Client: How does a binder grip a site where greasy cysteine, proline and tryptophan side chains lie beside positively charged arginines? My target is the Pseudomonas flagellar protein FlhE: MLRCGHGLAALLAGGLLAGGVLASDDPAGAAAAPGSWQVRAPALQVARSDRSTCSQPLIPPALARGRQLASLGWQFSSPPGAALRAWLCHPQHCTALSGNRGRTRALAGLDAGQPLQLCFRLTAAGPAQRVADLQLLVDYR

My starting design is this 67-residue minibinder: MLTISPEALEIFADMFENYLEAQGTGDELPTEEQAEALRKMLPPDIADRVIEIARKRIEARQRAAAQ

Backbone model:
């Protein structure tokens, strides 16, 4: 495991490391990089077209306090053919979401220390739809 | 004074009314305890605006039901 300064193309191929985990250790310049966090939320029953149903507030880590939101990734699953409207909400602004997954910068610059919620409505009156696998990936700086 | 989009206010009012309905009181004005629960979730100025929207919606429904 010693680095010889001369003439050995030591076999670095994946086997250098006592564990593959070490291979992902330090990105150069990481001290300046923005932070991120990820959360999953429980499934929701979305029964109304005249009112939104929201996830519980999704609380950021303490490290996000005093920072600003950057881009946000979202994902959720819904039954085939379900007609839903979805929003990603910060206490100051909600942005409409298109499709079942994506990224948005519509909340960029808002206080990253505030809770976020995913909110849903049916597009028309009809049977309740289960929305599951709610996930959020929040970048902040 | 915090700024908030009108769409966010409407969605938060929906959330608050869902909370009231889960307690069996969706057609009654919110109690002070119920209003205080919302104030723990949102900045105070935003919460008070949301409560007022919900109150107006409930009062409008009460008037419509009385006719």
């Amino acid at each position: 495991m010693l680095r010889c300064g001369h003439g050995l193309a030591a076999l670095l191929a994946g086997g250098l490391l006592a564990g593959g985990v070490l291979a992902s250790d330090d990105p150069a310049g990481a001290a300046a990089a923005p932070g991120s966090w990820q959360v999953r939320a429980p499934a929701l029953q979305v029964a109304r077209s005249d009112r939104s149903t929201c996830s519980q507030p999704l609380i950021p880590p303490a490290l996000a306090r005093g920072r600003q939101l950057a881009s946000l990734g979202w994902q959720f699953s819904s039954p085939p053919g379900a007609a839903l409207r979805a929003w990603l909400c910060h206490p100051q602004h909600c942005t409409a979401l298109s499709g079942n997954r994506g990224r948005t910068r519509a909340l960029a610059g808002l206080d990253a220390g505030q809770p976020l919620q995913l909110c849903f409505r049916l597009t028309a009156a009809g049977p309740a739809q289960r929305v599951a696998d709610l996930q959020l990936l929040v970048d902040y700086r | 004074m915090l700024t908030i989009s009108p769409e966010a206010l409407e969605i938060f009012a929906d959330m608050f009314e869902n909370y009231l309905e889960a307690q069996g009181t969706g057609d009654e004005l919110p109690t002070e305890e119920q209003a205080e629960a919302l104030r723990k979730m949102l900045p105070p100025d935003i919460a008070d605006r949301v409560i007022e929207i919900a109150r107006k919606r409930i009062e409008a429904r009460q008037r419509a039901a009385a006719q």

Consultant: It has to cover nonpolar surface while giving the charges partners, and this design does both mainly with its first helix. Every structure and outcome here is computed, and none is measured. Each round is compared with the template, the best design so far.

Client: What happens with A8I and M15P?

Consultant: Computed binding goes down sharply. The binder's Ala8 rests against target His93 and Cys94, and its Met15 grazes target Cys54 and Gln117, but the variant has no reliable placement. Isoleucine may crowd the interface, and proline may disrupt helix 1.

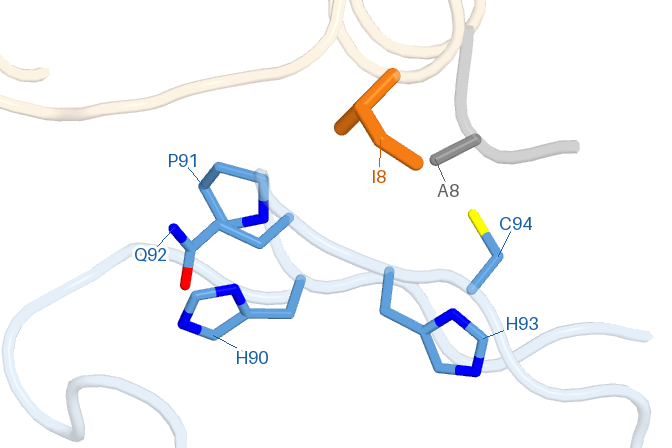
A8I near target His93 and Cys94, with the old side chain gray, the new one orange and target residues blue. These views use one predicted model apiece and draw its polar contacts as dashes; the discussion ignores those that don't recur across predictions.

Client: And E10T with M15F?

Consultant: The pair is expected to hurt. Binder Glu10 has no lasting contact to lose and Met15 only marginal ones, yet the bound arrangement becomes uncertain. Threonine's poor fit in helices or phenylalanine's bulk could be responsible.

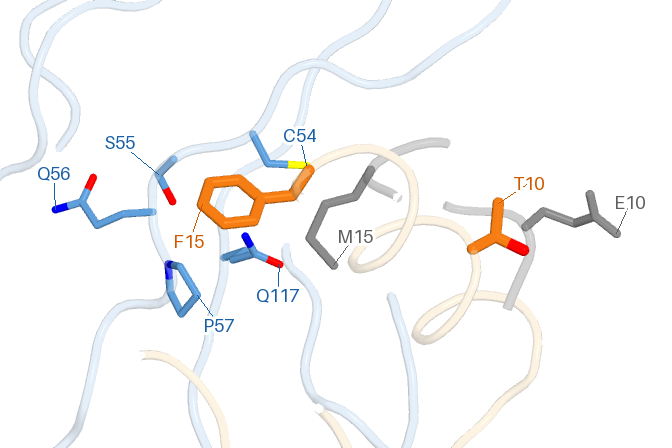
M15F and E10T, with target Cys54, Pro57 and Gln117.

Client: What about I11N and N18H?

Consultant: They are predicted to be very damaging. Binder Ile11 covers target Trp87, Cys89, Cys94 and Cys119, while binder Asn18 hydrogen-bonds to target Arg51 and the Ser52 backbone. No dependable complex emerges. A polar amide probably suits that nonpolar strand surface badly, though histidine may also spoil the hydrogen bonds.

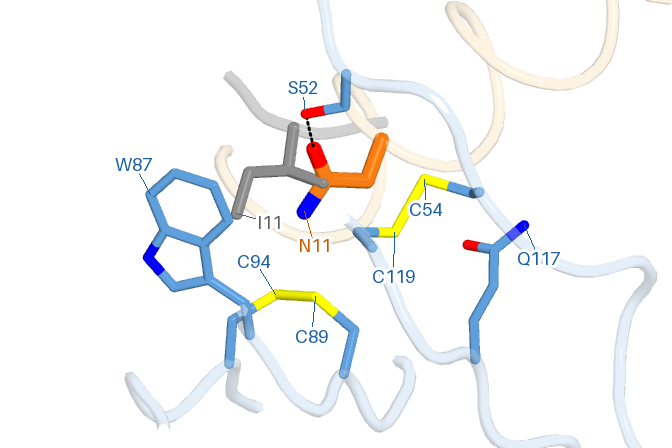
I11N among target Trp87, Cys89, Cys94 and Cys119.

Client: How do F12Y and Q62R fare?

Consultant: They are predicted to boost binding, and both enter the template. Binder Tyr12 keeps phenylalanine's contacts with target Cys89 and Pro91 and adds His90. The binder's loop residues Leu42 and Pro43 gain target Pro91 and Gln114, respectively. Position 62, in helix 3, makes no steady contact either way. Closer packing is a plausible reason, but neither mutation is tested alone.

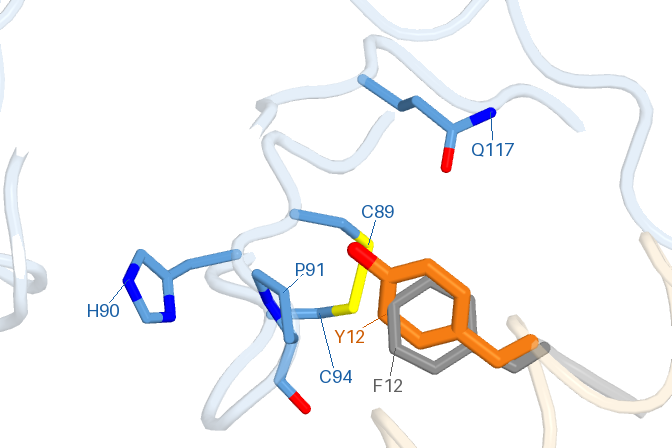
F12Y beside target Cys89, His90 and Pro91.

Client: Next, T3E and M15L?

Consultant: Computed binding falls steeply, leaving no trustworthy placement. Binder Thr3, in the opening loop, hydrogen-bonds through its backbone to target Gln92, which glutamate could also do. Binder Met15 only brushes target Gln117, so these contacts don't explain the loss.

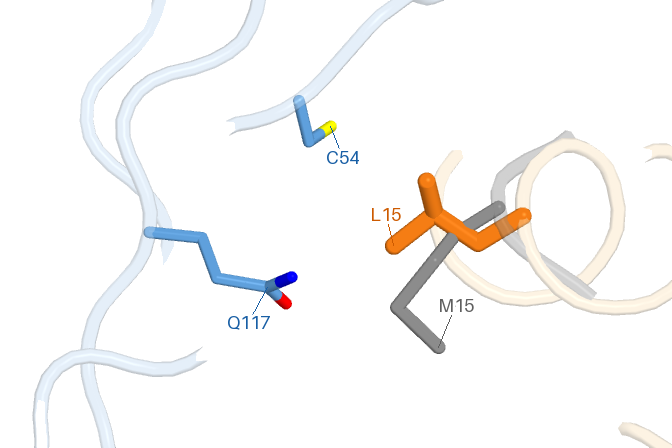
M15L near target Cys54 and Gln117.

Client: What do L2I and D48E do?

Consultant: They are predicted to diminish binding. Binder Ile2 meets target Gln92 more fully than leucine does, but binder Pro43 loses target Gln114. Position 48, in helix 3, holds no contact before or after. An added contact need not improve the whole interface.

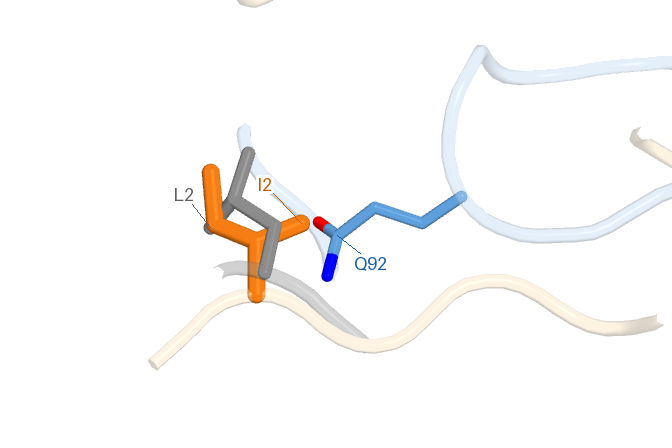
L2I beside target Gln92.

Client: And L2I together with M15L?

Consultant: That is expected to hurt badly. The original residues only skim target Gln92 and Gln117, yet the variant cannot be placed with confidence. Both rounds containing M15L end this way, which casts suspicion on it without isolating it.

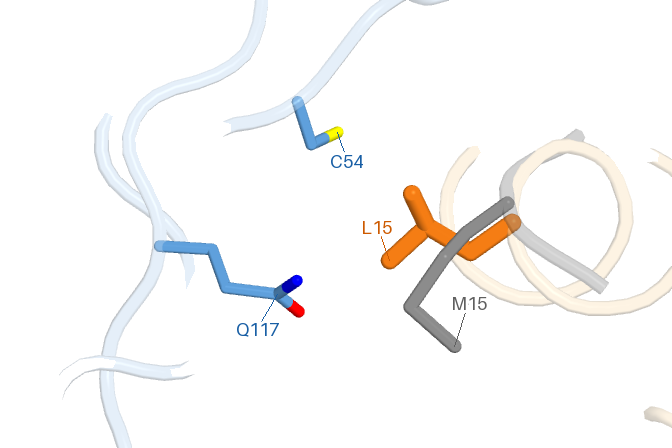
M15L with target Cys54 and Gln117.

Client: How about I11L and L42A?

Consultant: Computed binding drops a long way, and the new contacts are uncertain. Leucine is as greasy as binder Ile11, but its branching may fit the patch around target Trp87 less well. Alanine may also be too short to reach target Pro91 as binder Leu42 does.

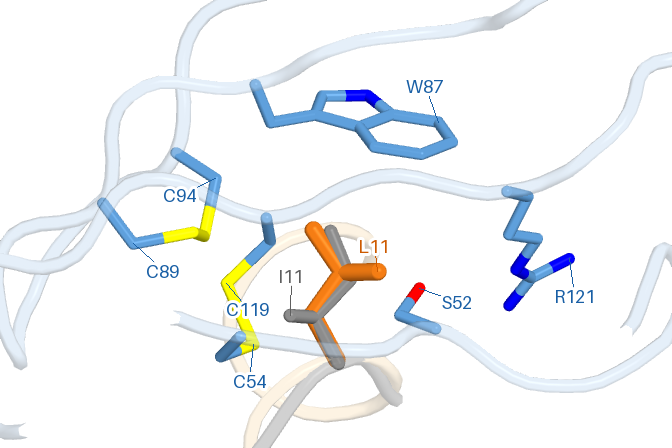
I11L laid onto the template's pose, near target Trp87, Cys89 and Cys119.

Client: What comes of D14N and L42S?

Consultant: They are predicted to diminish binding greatly. Binder Asp14 hydrogen-bonds to target Ser52 at both side chain and backbone, and forms a salt bridge with target Arg121. The variant finds no convincing position, perhaps because asparagine lacks the charge and serine offers target Pro91 little nonpolar surface.

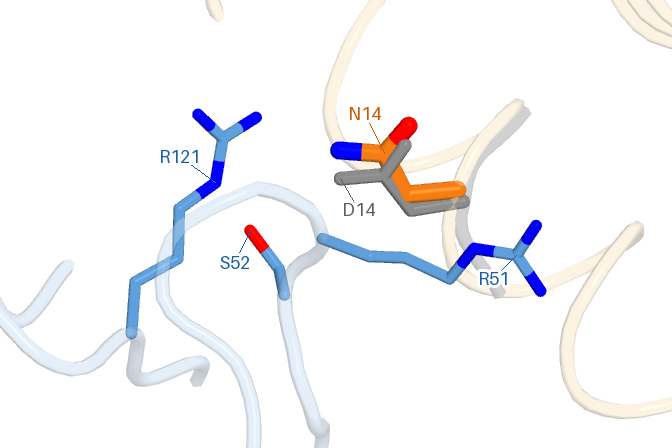
D14N laid onto the template's pose, with target Arg51, Ser52 and Arg121.

Client: And D48E with I53A?

Consultant: Computed binding goes up substantially, and both join the template. Neither helix 3 position steadily touches the target before or after, so contacts offer no explanation. The binder's own fold may settle differently. D48E also appears in an earlier losing pair, but that does not prove I53A responsible.

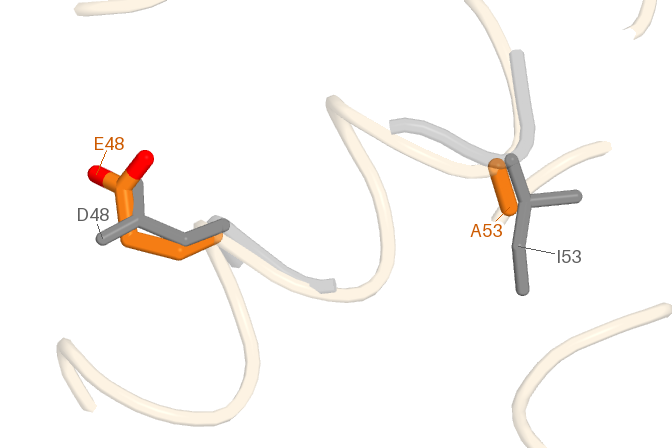
D48E and I53A, with no target residue close enough to draw.

Client: What about T3P and Y12F?

Consultant: They are expected to hurt. Binder Pro3 keeps the backbone hydrogen bond to target Gln92, and binder Phe12 still meets target Cys89, His90 and Pro91, so reaching His90 does not require tyrosine. Binder Ser5 gains packing against target His93, while binder Ile4 loses target Pro91. A stiffer loop or the missing hydroxyl could account for the decline.

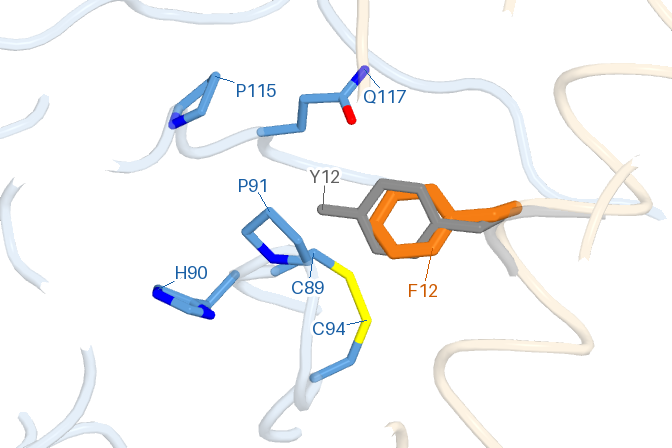
Y12F beside target Cys89, His90 and Pro91.

Client: How do E7M and P43T turn out?

Consultant: They are predicted to be highly damaging. Binder Met7 lies against target Trp87 and Cys94 but lacks glutamate's hydrogen bond to Trp87. Binder Thr43 gives up target Pro91 and scarcely reaches Gln114. Binder Tyr12 gains a hydrogen bond to target Gln117, while binder Ser5 loses one to target His93. The losses apparently outweigh the gains.

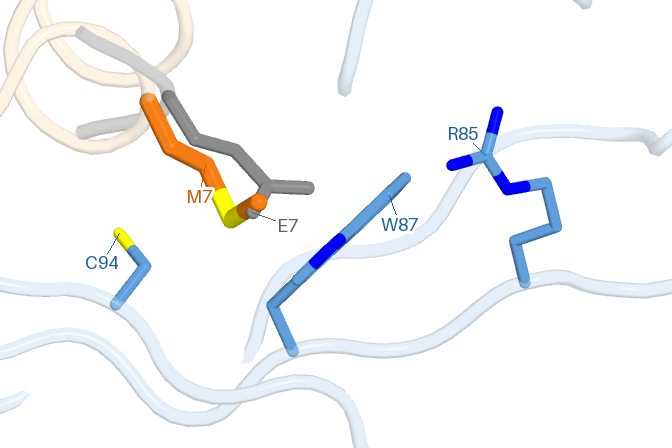
E7M near target Arg85, Trp87 and Cys94.

Client: And A8F with M15P?

Consultant: Computed binding plunges, with no credible bound arrangement. A ring may not fit where binder Ala8 meets target His93 and Cys94, and proline again removes a backbone hydrogen-bond donor from helix 1. Either could suffice.

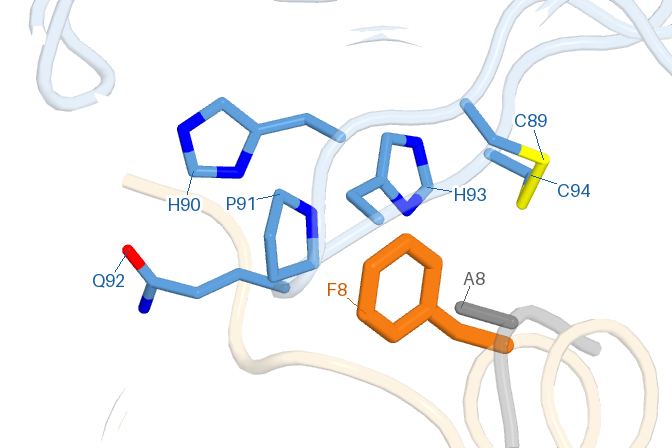
A8F laid onto the template's pose, near target His93 and Cys94.

Client: What do I4L and Y12R give?

Consultant: They are expected to hurt considerably. Binder Arg12 trades the ring's contacts with target Cys89, His90 and Pro91 for a hydrogen bond to Gln117. Binder Leu4 keeps target Gln92 but loses Pro91. Binder Met15 settles against target Cys54 and Gln117, apparently without making up the difference.

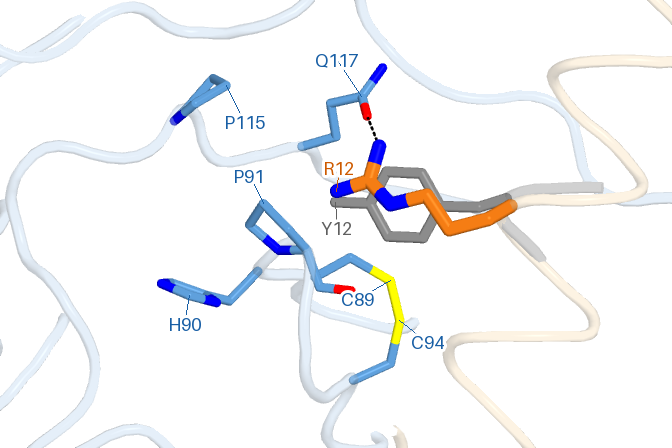
Y12R with target Cys89, Pro91 and Gln117.

Client: Suppose Y12R comes with S5D?

Consultant: Computed binding again goes far down. Binder Asp5 preserves serine's hydrogen bonds to target Gln92 and His93 and adds packing against His93. Arg12 makes the same trade as before, and binder Ile4 loses target Pro91. The two rounds suggest that uncovering this proline is costly.

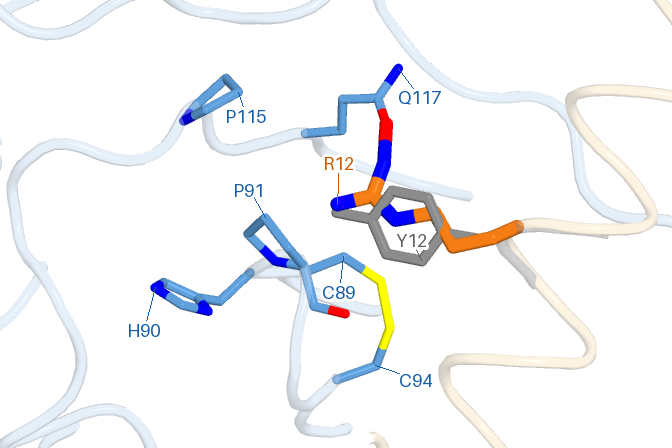
Y12R near target His90, Pro91 and Gln117.

Client: How about A8L and Y12S?

Consultant: The pair is predicted to be severely damaging, and its placement is unresolved. Leucine may crowd target His93 and Cys94, while serine is probably too small to replace the ring over target Cys89 and Pro91.

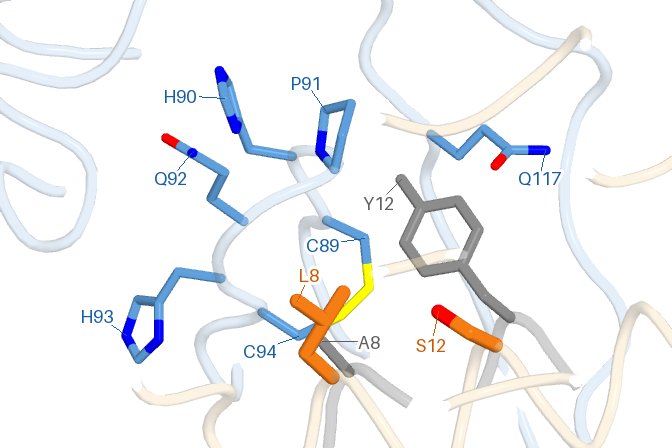
A8L and Y12S, with target Cys89, Pro91, His93 and Cys94.

Client: And E17D with R61D?

Consultant: They are predicted to diminish binding markedly. Binder Glu17 forms a salt bridge with target Arg51, whereas binder Arg61 puts a like charge near it. Reversing that charge sounds helpful, but no reliable complex results. The shorter Asp17 may reach poorly, or Asp61 may repel the binder's own acidic residues.

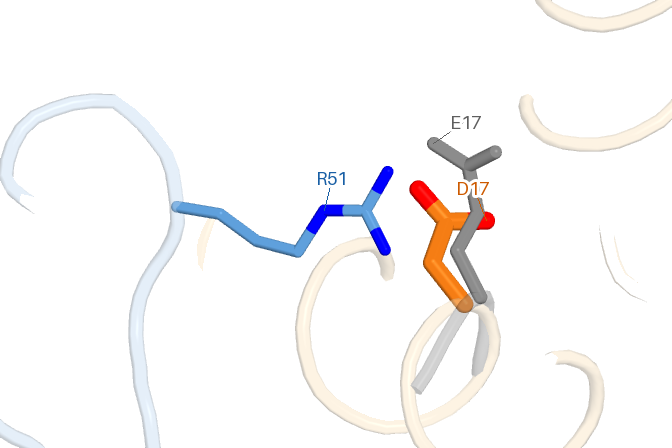
E17D laid onto the template's pose, beside target Arg51.

Client: What happens with D14L and E21N?

Consultant: Computed binding goes down heavily, and the binder's position becomes doubtful. Leucine cannot reproduce binder Asp14's polar bonds to target Ser52 and Arg121, nor asparagine the salt bridge from binder Glu21 to target Arg51. Removing negative charge here is a likely cause.

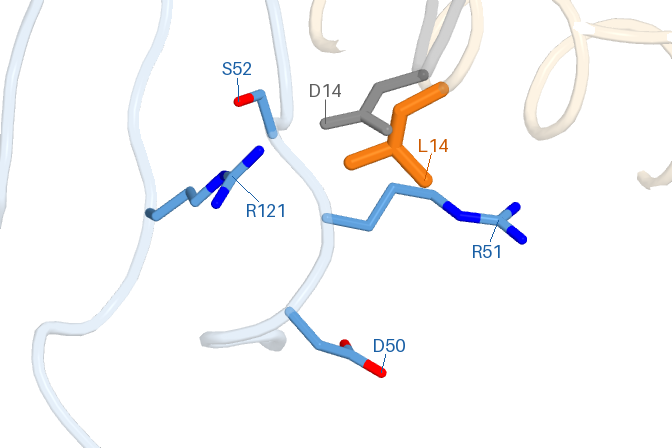
D14L laid onto the template's pose, with target Arg51, Ser52 and Arg121.

Client: Which design comes out best?

Consultant: The one carrying F12Y, D48E, I53A and Q62R, predicted to bind far better than the start and with a confidently modelled interface: MLTISPEALEIYADMFENYLEAQGTGDELPTEEQAEALRKMLPPDIAERVIEAARKRIEARRRAAAQ

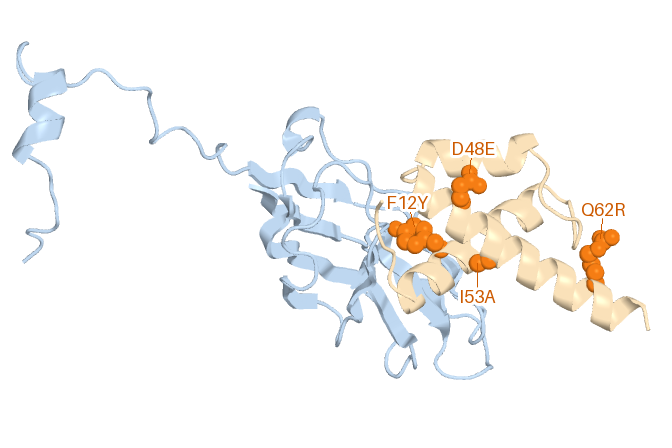
The final complex, with the target pale blue, the binder pale orange and side chains changed from the start as orange spheres.

Client: So what does this target want from a binder?

Consultant: The predictions favor a closely fitted nonpolar face on helix 1: small Ala8, branched Ile11 over the target's tryptophan and cysteines, and aromatic Tyr12. The binder's Ile4, Leu42, Pro43 and Ile46 help that ring surround target Pro91, while its Thr3, Ser5 and Glu7 hydrogen-bond nearby.

For the target's arginines and Ser52, they favor acidic Asp14, Glu17 and Glu21 with polar Asn18, and binder Glu10 also pairs with target Arg121 in the final model. They favor keeping binder Met15 despite its light contact, and show that changes away from the interface can matter. Since mutations come in pairs, these individual preferences remain inferences. The changes to avoid appear to be bulk at binder position 8, proline within helix 1, loss of the ring at 12, and neutralizing or shortening the acids that face the arginines.